# Antibody recognition of a loop-rich site on a DUF1272 protein

A surface made mostly of loops asks a binder to satisfy exposed backbone groups as well as side chains, in competition with water. The site considered here, on a DUF1272 domain-containing protein, also mixes charges of both signs with prolines and aromatic rings. The binder is an antibody Fv, and each trial applies one or more mutations to the best design so far, called the reference. All structures and binding effects described here are computed predictions, not measurements.

Target sequence: MLQLRPNCECCNRDLPNESLDARICTFECTFCSDCAESKLNNTCPNCRGELVRRPRRPAAALARNPASTERVFNPAGCTPA

Starting design: VH: DVQLQESGPSLVKPSQTLSLTCSVTGDSVTSNAWSWIRKFPGNRLEYMGYVDYEGETYYNPSLKSRISITRDTSKNQYYLDLNSVTTEDTATYYCANGRLEYWGQGTLVTVSA VL: DIVLTQSPATLSVTPGNSVSLSCRASQSVSKRLHWYQQKSHESPRLLIKFVLLLESGIPSRFSGSGSGTDFTLSINSVETEDFGMYFCQQDSSTPPTFGGGTKLEIK

Computed backbone of the complex, before any changes:
């Protein structure tokens, strides 16, 4: 199931399910739109794949399958691939 | 073809400051984050800190205020300063990029009277 | 700090046999677990990032698995150039931390 990570890996900004700013790669590394665009050129630094808008989980599905609470914060890795 | 090369003294006396240089070629020091890592006798690795592409720093709390990481954009170098060293700081010191993908060859620094 | 515990500390193997190296985290690191090889007098070499992604130039006999707290590096049909130290590393939380290593040596 898609992991909804709580924050931007680059700047630690919160990215709750309702946010329109979350960007993800195929391995679910999560970045805010500002970092994805300005620091990463919309390419995941970890897998070199594309960063795309994260879909929001519908409320009923979220209640049954809540978002992840595991924060990943690694600003040292936040440079173009 | 990014290359990292550590340089500095191999012997430092207790209570002095250990100062190392990492020379970067094939990339600009302002285009990446740059890390220092050390390996103690007995193969324990410790992440020391980084300077990012904006010049902001992170230091491992284990080193508290003893550590400083800086850079010189005109020389394309970044530096490690570790104050008030003891024999427990004897280690091989490595520079590496922020994602720890490529490393320098390492330099052994011995702290001894 | 997240503690990574590697086992065994030393693994003796005859070339051609397969081995598995264990890395256990003190708390979940999700998939933020990476593997390095370090031979005598060399710097660490990144083998695998994010549990299972082989770095360019790394032989396909290396593979990784696991998630959360339990991770394995596998080497199918060990070759003589594979002997050395292996470290796991996490970057899920700051500071990044390394395991204590497993020495792979010839039997």
């Amino acid at each position: 199931m898609l992991q909804l990570r709580p924050n931007c890996e680059c700047c630690n900004r919160d990215l709750p399910n309702e946010s329109l700013d979350a960007r993800i790669c195929t391995f679910e590394c999560t970045f805010c739109s500002d970092c994805a665009e300005s620091k990463l050129n919309n390419t995941c630094p970890n897998c070199r794949g594309e960063l795309v808008r994260r879909p929001r989980r519908p409320a009923a599905a979220l209640a049954r399958n809540p978002a992840s609470t595991e924060r990943v914060f690694n600003p040292a890795g936040c440079t173009p691939a | 073809d990014v290359q990292l090369q550590e340089s500095g003294p191999s012997l430092v006396k207790p209570s002095q400051t250990l100062s190392l240089t990492c020379s970067v070629t094939g990339d600009s020091v302002t285009s990446n984050a740059w890390s220092w890592i050390r390996k103690f006798p007995g193969n324990r690795l410790e992440y020391m800190g980084y300077v990012d592409y904006e010049g902001e720093t992170y230091y491992n709390p284990s080193l508290k205020s003893r550590i400083s990481i800086t850079r010189d954009t005109s020389k394309n170098q970044y530096y490690l300063d570790l104050n008030s060293v003891t024999t427990e700081d004897t280690a091989t010191y490595y520079c590496a990029n922020g994602r720890l993908e490529y490393w320098g060859q390492g330099t052994l620094v011995t702290v001894s009277a | 700090d997240i503690v990574l515990t590697q086992s065994p500390a030393t693994l003796s193997v005859t070339p051609g046999n397969s081995v598995s190296l264990s890395c256990r985290a003190s708390q979940s690191v999700s998939k933020r677990l990476h593997w390095y090889q370090q031979k005598s007098h060399e710097s660490p070499r990144l083998l695998i990032k994010f549990v299972l992604l082989l770095e360019s130039g790394i032989p396909s006999r290396f593979s990784g698995s696991g998630s959360g707290t339990d991770f394995t590096l596998s080497i199918n049909s060990v070759e003589t150039e594979d002997f050395g130290m292996y470290f796991c590393q996490q970057d899920s939380s700051t500071p990044p931390t390394f395991g204590g290593g497993t020495k792979l040596e010839i039997k």

Binder residues carry the prefix H: for the heavy chain or L: for the light chain, and target residues have no prefix. Numbering is sequential along each chain rather than following an antibody scheme.

## The heavy chain, K39 and the target's C-terminal segment

Trial 1 combines R to K at position H:99, R to L at position L:32 and F to N at position L:50. H:R99, in CDR-H3, lies against P45 and G77 and hydrogen-bonds to the T79 side chain and the backbone of G77, T79 and P80. L:R32 pairs with E9, touches V72 and sits near R5, while L:F50 rests on N46. Predicted binding strength for this variant seems far lower than for the reference. The complex cannot be modeled with confidence, and no single mutation can be blamed.

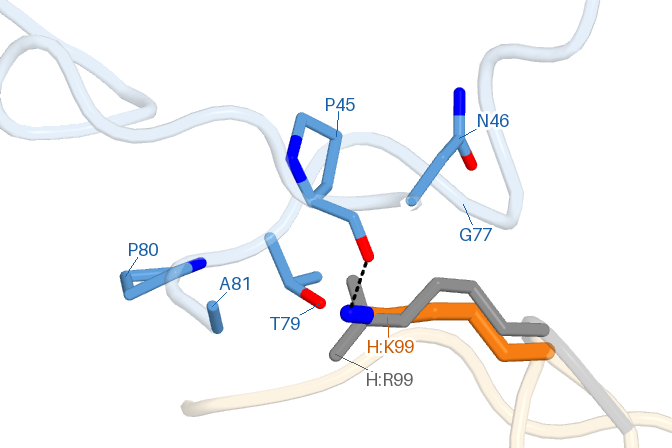
R to K at position H:99 near P45, G77, T79 and P80, with the old side chain gray, the new one orange and target residues blue. Only one of the repeated predictions is pictured each time, with dashes for its possible hydrogen bonds; a bond that most other predictions lack is treated as absent in the text.

Trial 2 makes E to D at position H:54, where the CDR-H2 glutamate only grazes K39. As modeled, the mutation appears to leave binding essentially unaffected. The aspartate also only grazes K39, so keeping the charge on a shorter side chain probably changes little.

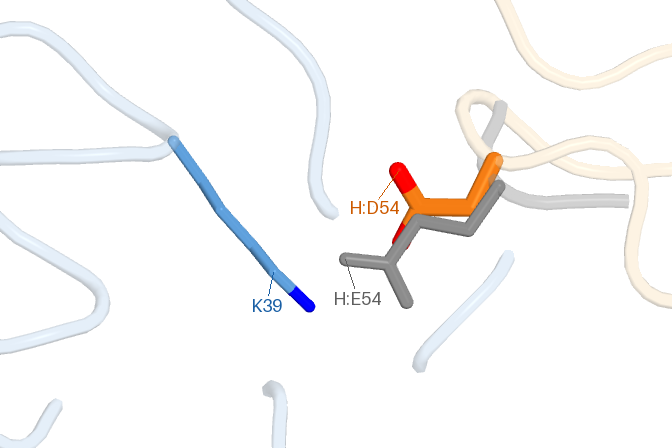
E to D at position H:54, beside K39.

Trial 3 makes Y to D at position H:53, replacing a ring that leans on K39. With this mutation included, the binder is predicted to outbind the reference, and it is carried forward. H:D53 forms a salt bridge with K39 and touches T79, and H:E54 now pairs with K39 too. Two carboxylates probably suit this helical lysine better than an aromatic face does.

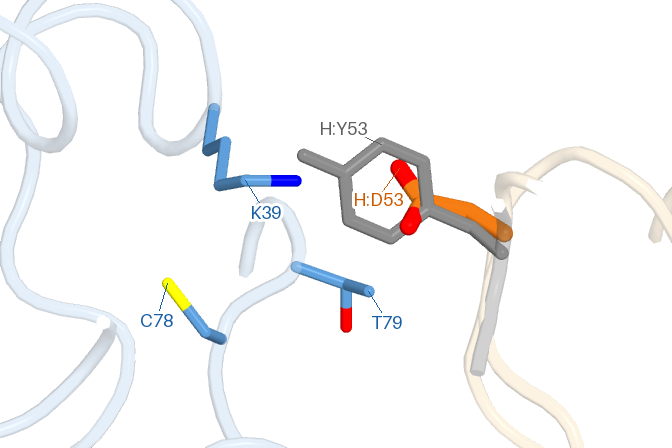
Y to D at position H:53, with K39, C78 and T79.

Trial 4 makes R to G at position H:99, removing the side chain that reaches P45, G77, T79 and P80. The variant is expected to bind far less tightly than the reference. No reliable placement on the target emerges. Glycine cannot replace the arginine's hydrogen bonds, which suggests that they anchor the complex.

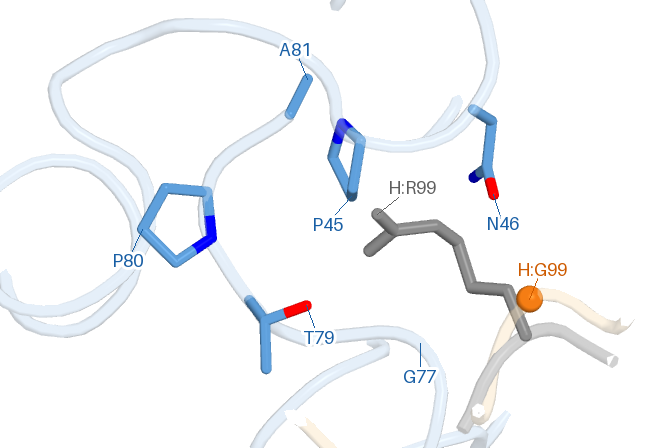
R to G at position H:99, with P45, G77, T79 and P80.

## CDR-L1 and CDR-L3 along E9, V72 and F73

Trial 5 makes R to D at position L:32, where arginine forms a salt bridge with E9 and contacts V72. The predicted effect is that binding gets weaker. The aspartate still reaches V72 but puts a negative charge beside E9. Attraction presumably becomes repulsion, and a new salt bridge between L:K31 and E28 does not make up for it.

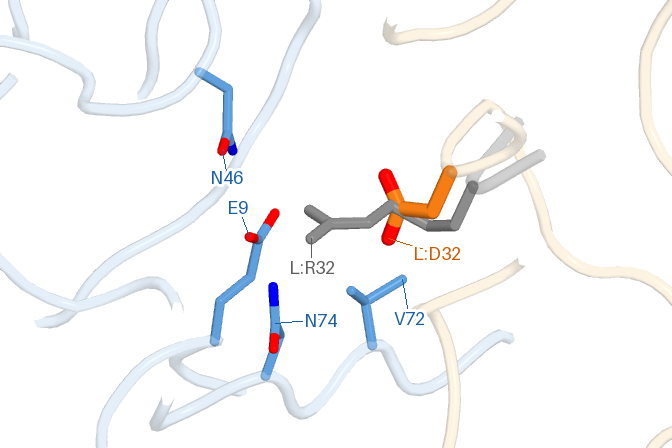
R to D at position L:32, with E9, N46, V72 and N74.

Trial 6 makes S to F at position L:93, a serine in marginal contact with F73. Computed binding strength seems lower than for the reference. The new ring finds no lasting partner. L:T94 gains a hydrogen bond to the F73 backbone, but L:S92 loses its own, L:D91 stops packing against N74, and L:R32 and L:K49 approach the like charges of R5 and R48. The bulky residue may unsettle the loop without adding useful packing.

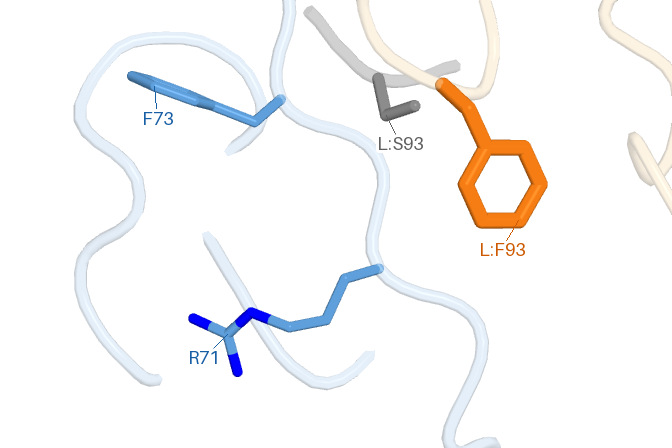
S to F at position L:93, with R71 and F73.

Trial 7 makes S to G at position L:92, whose backbone hydrogen-bonds to that of F73. The variant is expected to bind about as well as the reference, which is retained. Glycine only brushes R71 and V72, while L:L53 gains contact with C47. The serine side chain apparently contributes little.

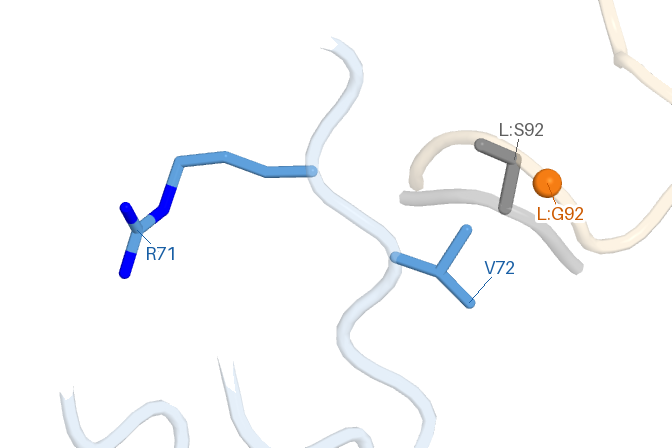
S to G at position L:92, with R71 and V72.

## CDR-H3 and CDR-H1 around T79

Trial 8 makes R to I at position H:99, the arginine that bonds to G77, T79 and P80. In the model, this appears to impair binding severely. The variant has no dependable bound structure. Isoleucine offers bulk but no side-chain donors, so hydrophobic packing seems a poor substitute for a guanidinium group facing polar backbone.

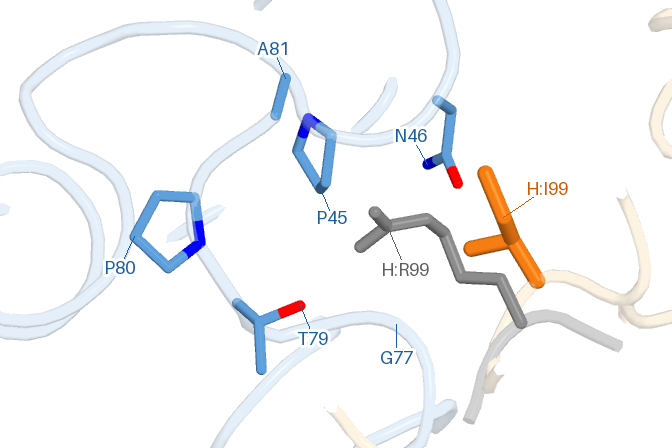
R to I at position H:99, with P45, G77, T79 and P80.

Trial 9 makes N to T at position H:32, where asparagine hydrogen-bonds to T79. With threonine there, the binder is predicted to underperform the reference. H:T32 both bonds to T79 and packs against it, yet H:R99 loses its bond to the P80 backbone. The branched side chain may nudge this segment out of the arrangement that suits the arginine.

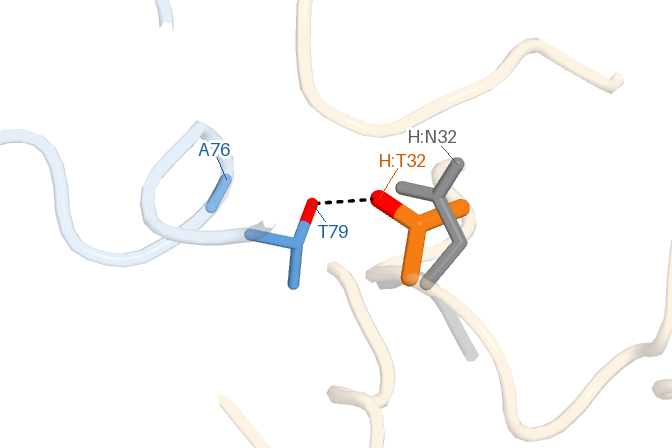
N to T at position H:32, with A76 and T79.

## Contacts at F27, E70 and K39

Trial 10 combines S to Y at position L:28, F to Y at position L:50 and L to R at position L:53. In the reference, these residues respectively hydrogen-bond to E70, rest on N46 and skim F27. The expected effect is weaker binding. Both tyrosines pack against and hydrogen-bond to their partners, E70 and N46, and L:R53 lies against F27. These added contacts do not explain the decline.

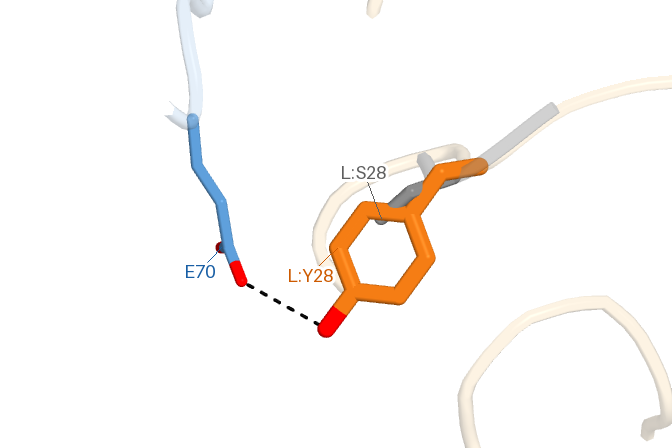
S to Y at position L:28, beside E70.

Trial 11 combines E to D at position H:54, V to I at position L:29 and K to W at position L:31. H:E54 pairs with K39, and neither light-chain residue has a steady target contact. Predicted binding strength seems higher than for the reference, and all three mutations are kept. H:D54 preserves the salt bridge, L:I29 still has no steady partner, and L:W31 settles against F27. L:F50, L:L52 and L:L53 gain contacts with C29, F27 and C47, respectively, while L:S28 loses its bond to E70 and L:D91 its hold on N74. Fuller burial of F27 is a plausible cause, although the tryptophan is not tested alone.

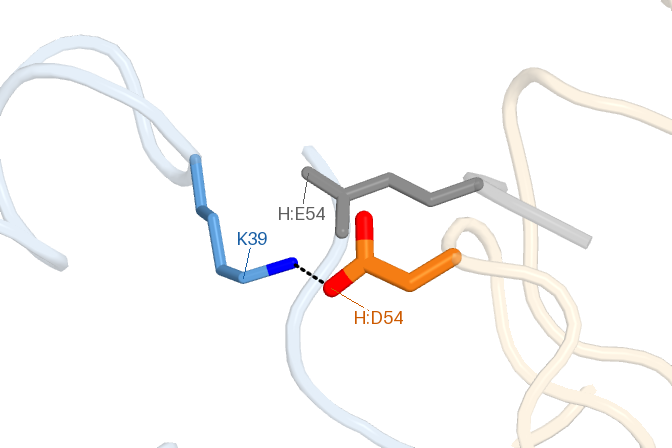
E to D at position H:54, beside K39.

## CDR-H2 at P75 and A76

Trial 12 combines Y to N at position H:50, S to G at position L:28 and K to D at position L:49. H:Y50 covers P75 and A76, L:S28 grazes E70, and the framework residue L:K49 hydrogen-bonds to the N46 backbone. Modeled together, the mutations appear to impair binding greatly. No trustworthy complex results. Losing either the ring or the lysine donor could be responsible.

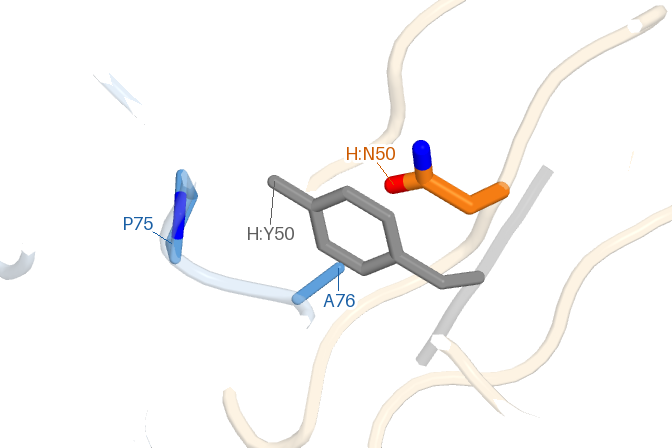
Y to N at position H:50, with P75 and A76.

Trial 13 combines D to S at position H:52, R to N at position H:99 and R to T at position L:32. H:D52 lightly touches P75, H:R99 holds the C-terminal segment, and L:R32 meets E9 and V72. With these mutations, the binder is predicted to fall far short of the reference. Its placement is uncertain, so contacts cannot be assigned. The result fits the cost of replacing either arginine alone, without separating the three effects.

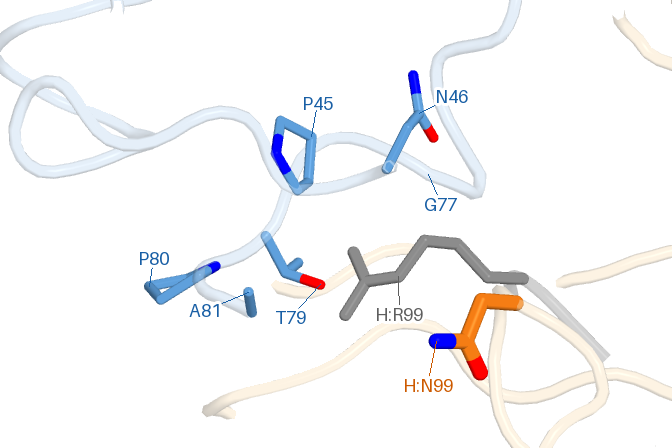
R to N at position H:99, with the variant laid onto the reference pose near P45, G77, T79 and P80.

Trial 14 makes Y to R at position H:50, replacing the ring over P75 and A76. The variant is expected to bind much less tightly than the reference. Arginine retains only the A76 contact, the binder shifts, and both H:D53 and H:D54 lose their salt bridges to K39. Aromatic rings pack well against proline, and this one probably helps hold CDR-H2 in register.

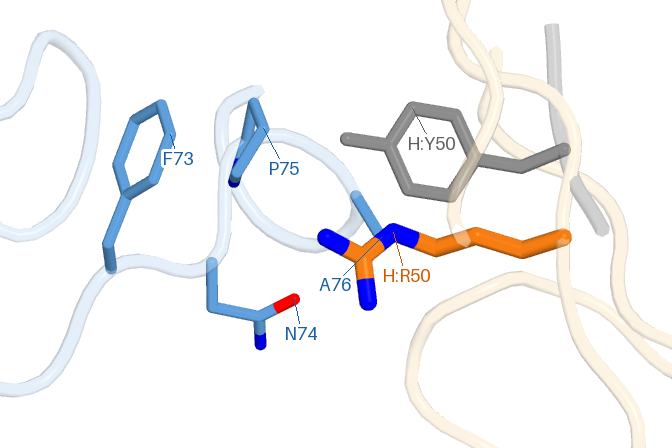
Y to R at position H:50, with F73, N74, P75 and A76.

## The surface around R5, F27 and N46

Trial 15 makes S to E at position L:92, where serine now only brushes R71 and V72. The predicted effect is stronger binding, and the variant becomes the reference. L:E92 reaches R5 and forms a salt bridge, which apparently outweighs its proximity to the negative E70.

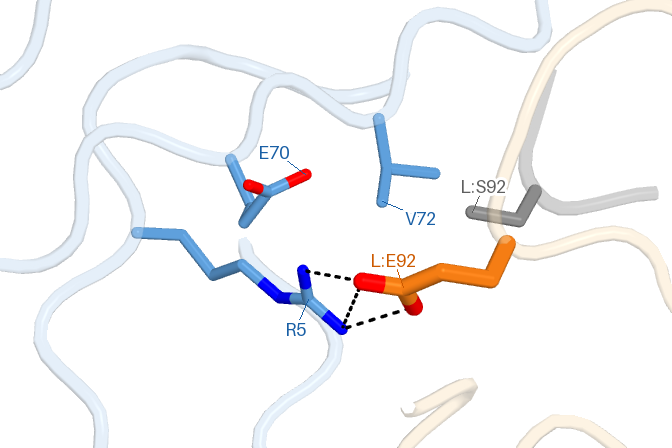
S to E at position L:92, with R5, E70 and V72.

Trial 16 combines Y to F at position H:50, E to R at position H:101 and W to Y at position L:31. The original residues respectively cover P75 and A76, graze P45 and lie against F27. Computed binding strength seems far lower than for the reference. Both new rings keep their partners, and H:R101 has no stable target contact, so the contacts do not account for so large a loss. The charge reversal near H:R99, the missing hydroxyl or the smaller ring could each contribute.

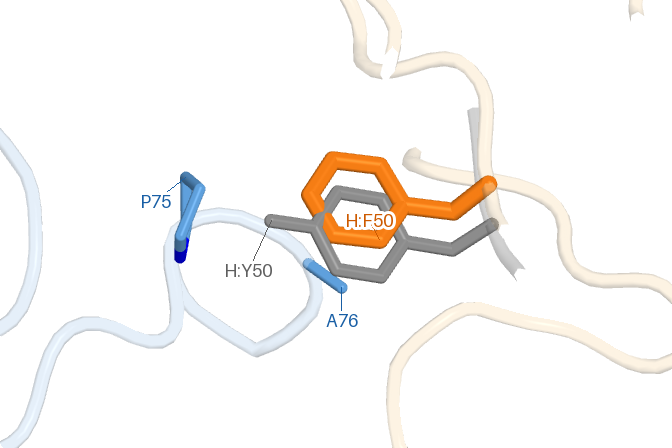
Y to F at position H:50, with P75 and A76.

Trial 17 makes F to Y at position L:50, where phenylalanine contacts F27, C29 and N46. The variant is expected to bind less tightly than the reference. Tyrosine keeps all three contacts and adds a hydrogen bond to N46, as in trial 10. The contacts leave the loss unexplained, though the hydroxyl may crowd the site.

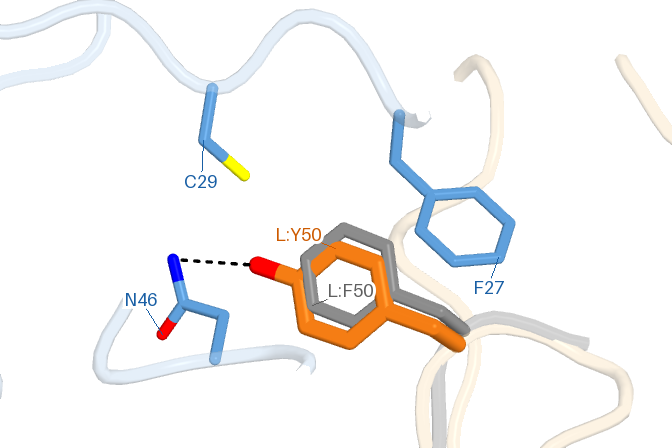
F to Y at position L:50, with F27, C29 and N46.

Trial 18 combines S to G at position H:31, which skims T79, with F to Q at position L:50, which meets F27, C29 and N46. With both included, the binder is predicted to outbind the reference, and both are kept. H:G31 remains marginal, and L:Q50 contacts F27 and N46. L:R32 exchanges V72 for C29, L:E92 takes up V72, and H:N32 loses its bond to T79. A flexible glutamine may let its neighbors repack, but neither mutation can be credited alone.

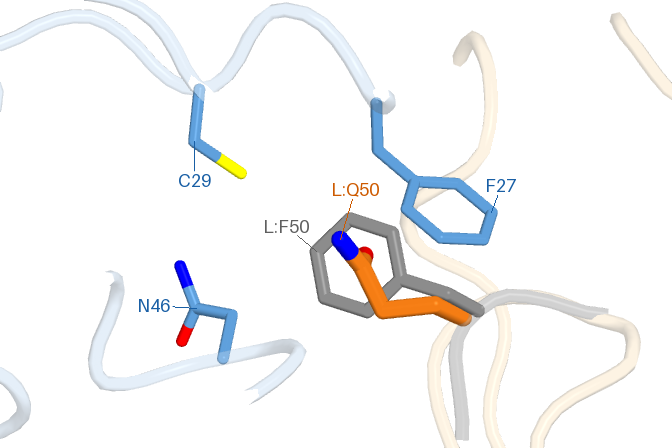
F to Q at position L:50, with F27, C29 and N46.

## The interface as a whole

The trial 18 design is the best overall and is predicted to bind far better than the start. It carries H:G31, H:D53, H:D54, L:I29, L:W31, L:Q50 and L:E92.

Final design: VH: DVQLQESGPSLVKPSQTLSLTCSVTGDSVTGNAWSWIRKFPGNRLEYMGYVDDDGETYYNPSLKSRISITRDTSKNQYYLDLNSVTTEDTATYYCANGRLEYWGQGTLVTVSA VL: DIVLTQSPATLSVTPGNSVSLSCRASQSISWRLHWYQQKSHESPRLLIKQVLLLESGIPSRFSGSGSGTDFTLSINSVETEDFGMYFCQQDESTPPTFGGGTKLEIK

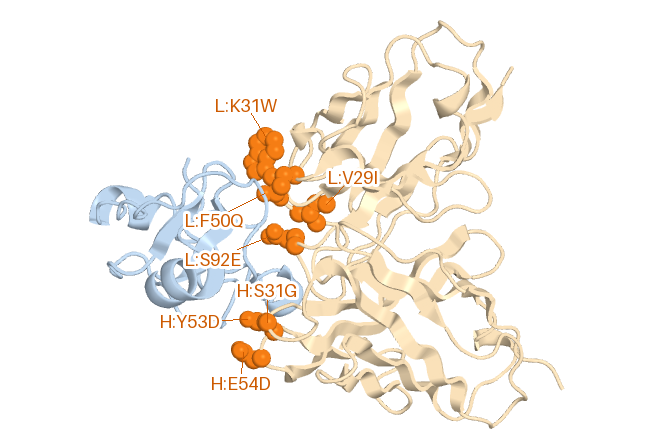
The final complex, with the target pale blue, the binder pale orange and side chains that differ from the start as orange spheres.

The predictions favor a binder anchored by arginine at H:99, donating hydrogen bonds to the target's C-terminal backbone, and by tyrosine at H:50, covering P75 and A76. Around these they favor complementary charges: acids at H:53 and H:54 for K39, arginine at L:32 for E9, and glutamate at L:92 for R5. Tryptophan at L:31 and glutamine at L:50 appear to suit the F27 patch, although both arrive alongside other mutations.

They disfavor replacing H:R99, putting arginine at H:50 or placing an acid opposite E9. Phenylalanine at L:93, threonine at H:32 and tyrosine at L:50 are also best avoided, and the last two show that an added contact need not strengthen predicted binding.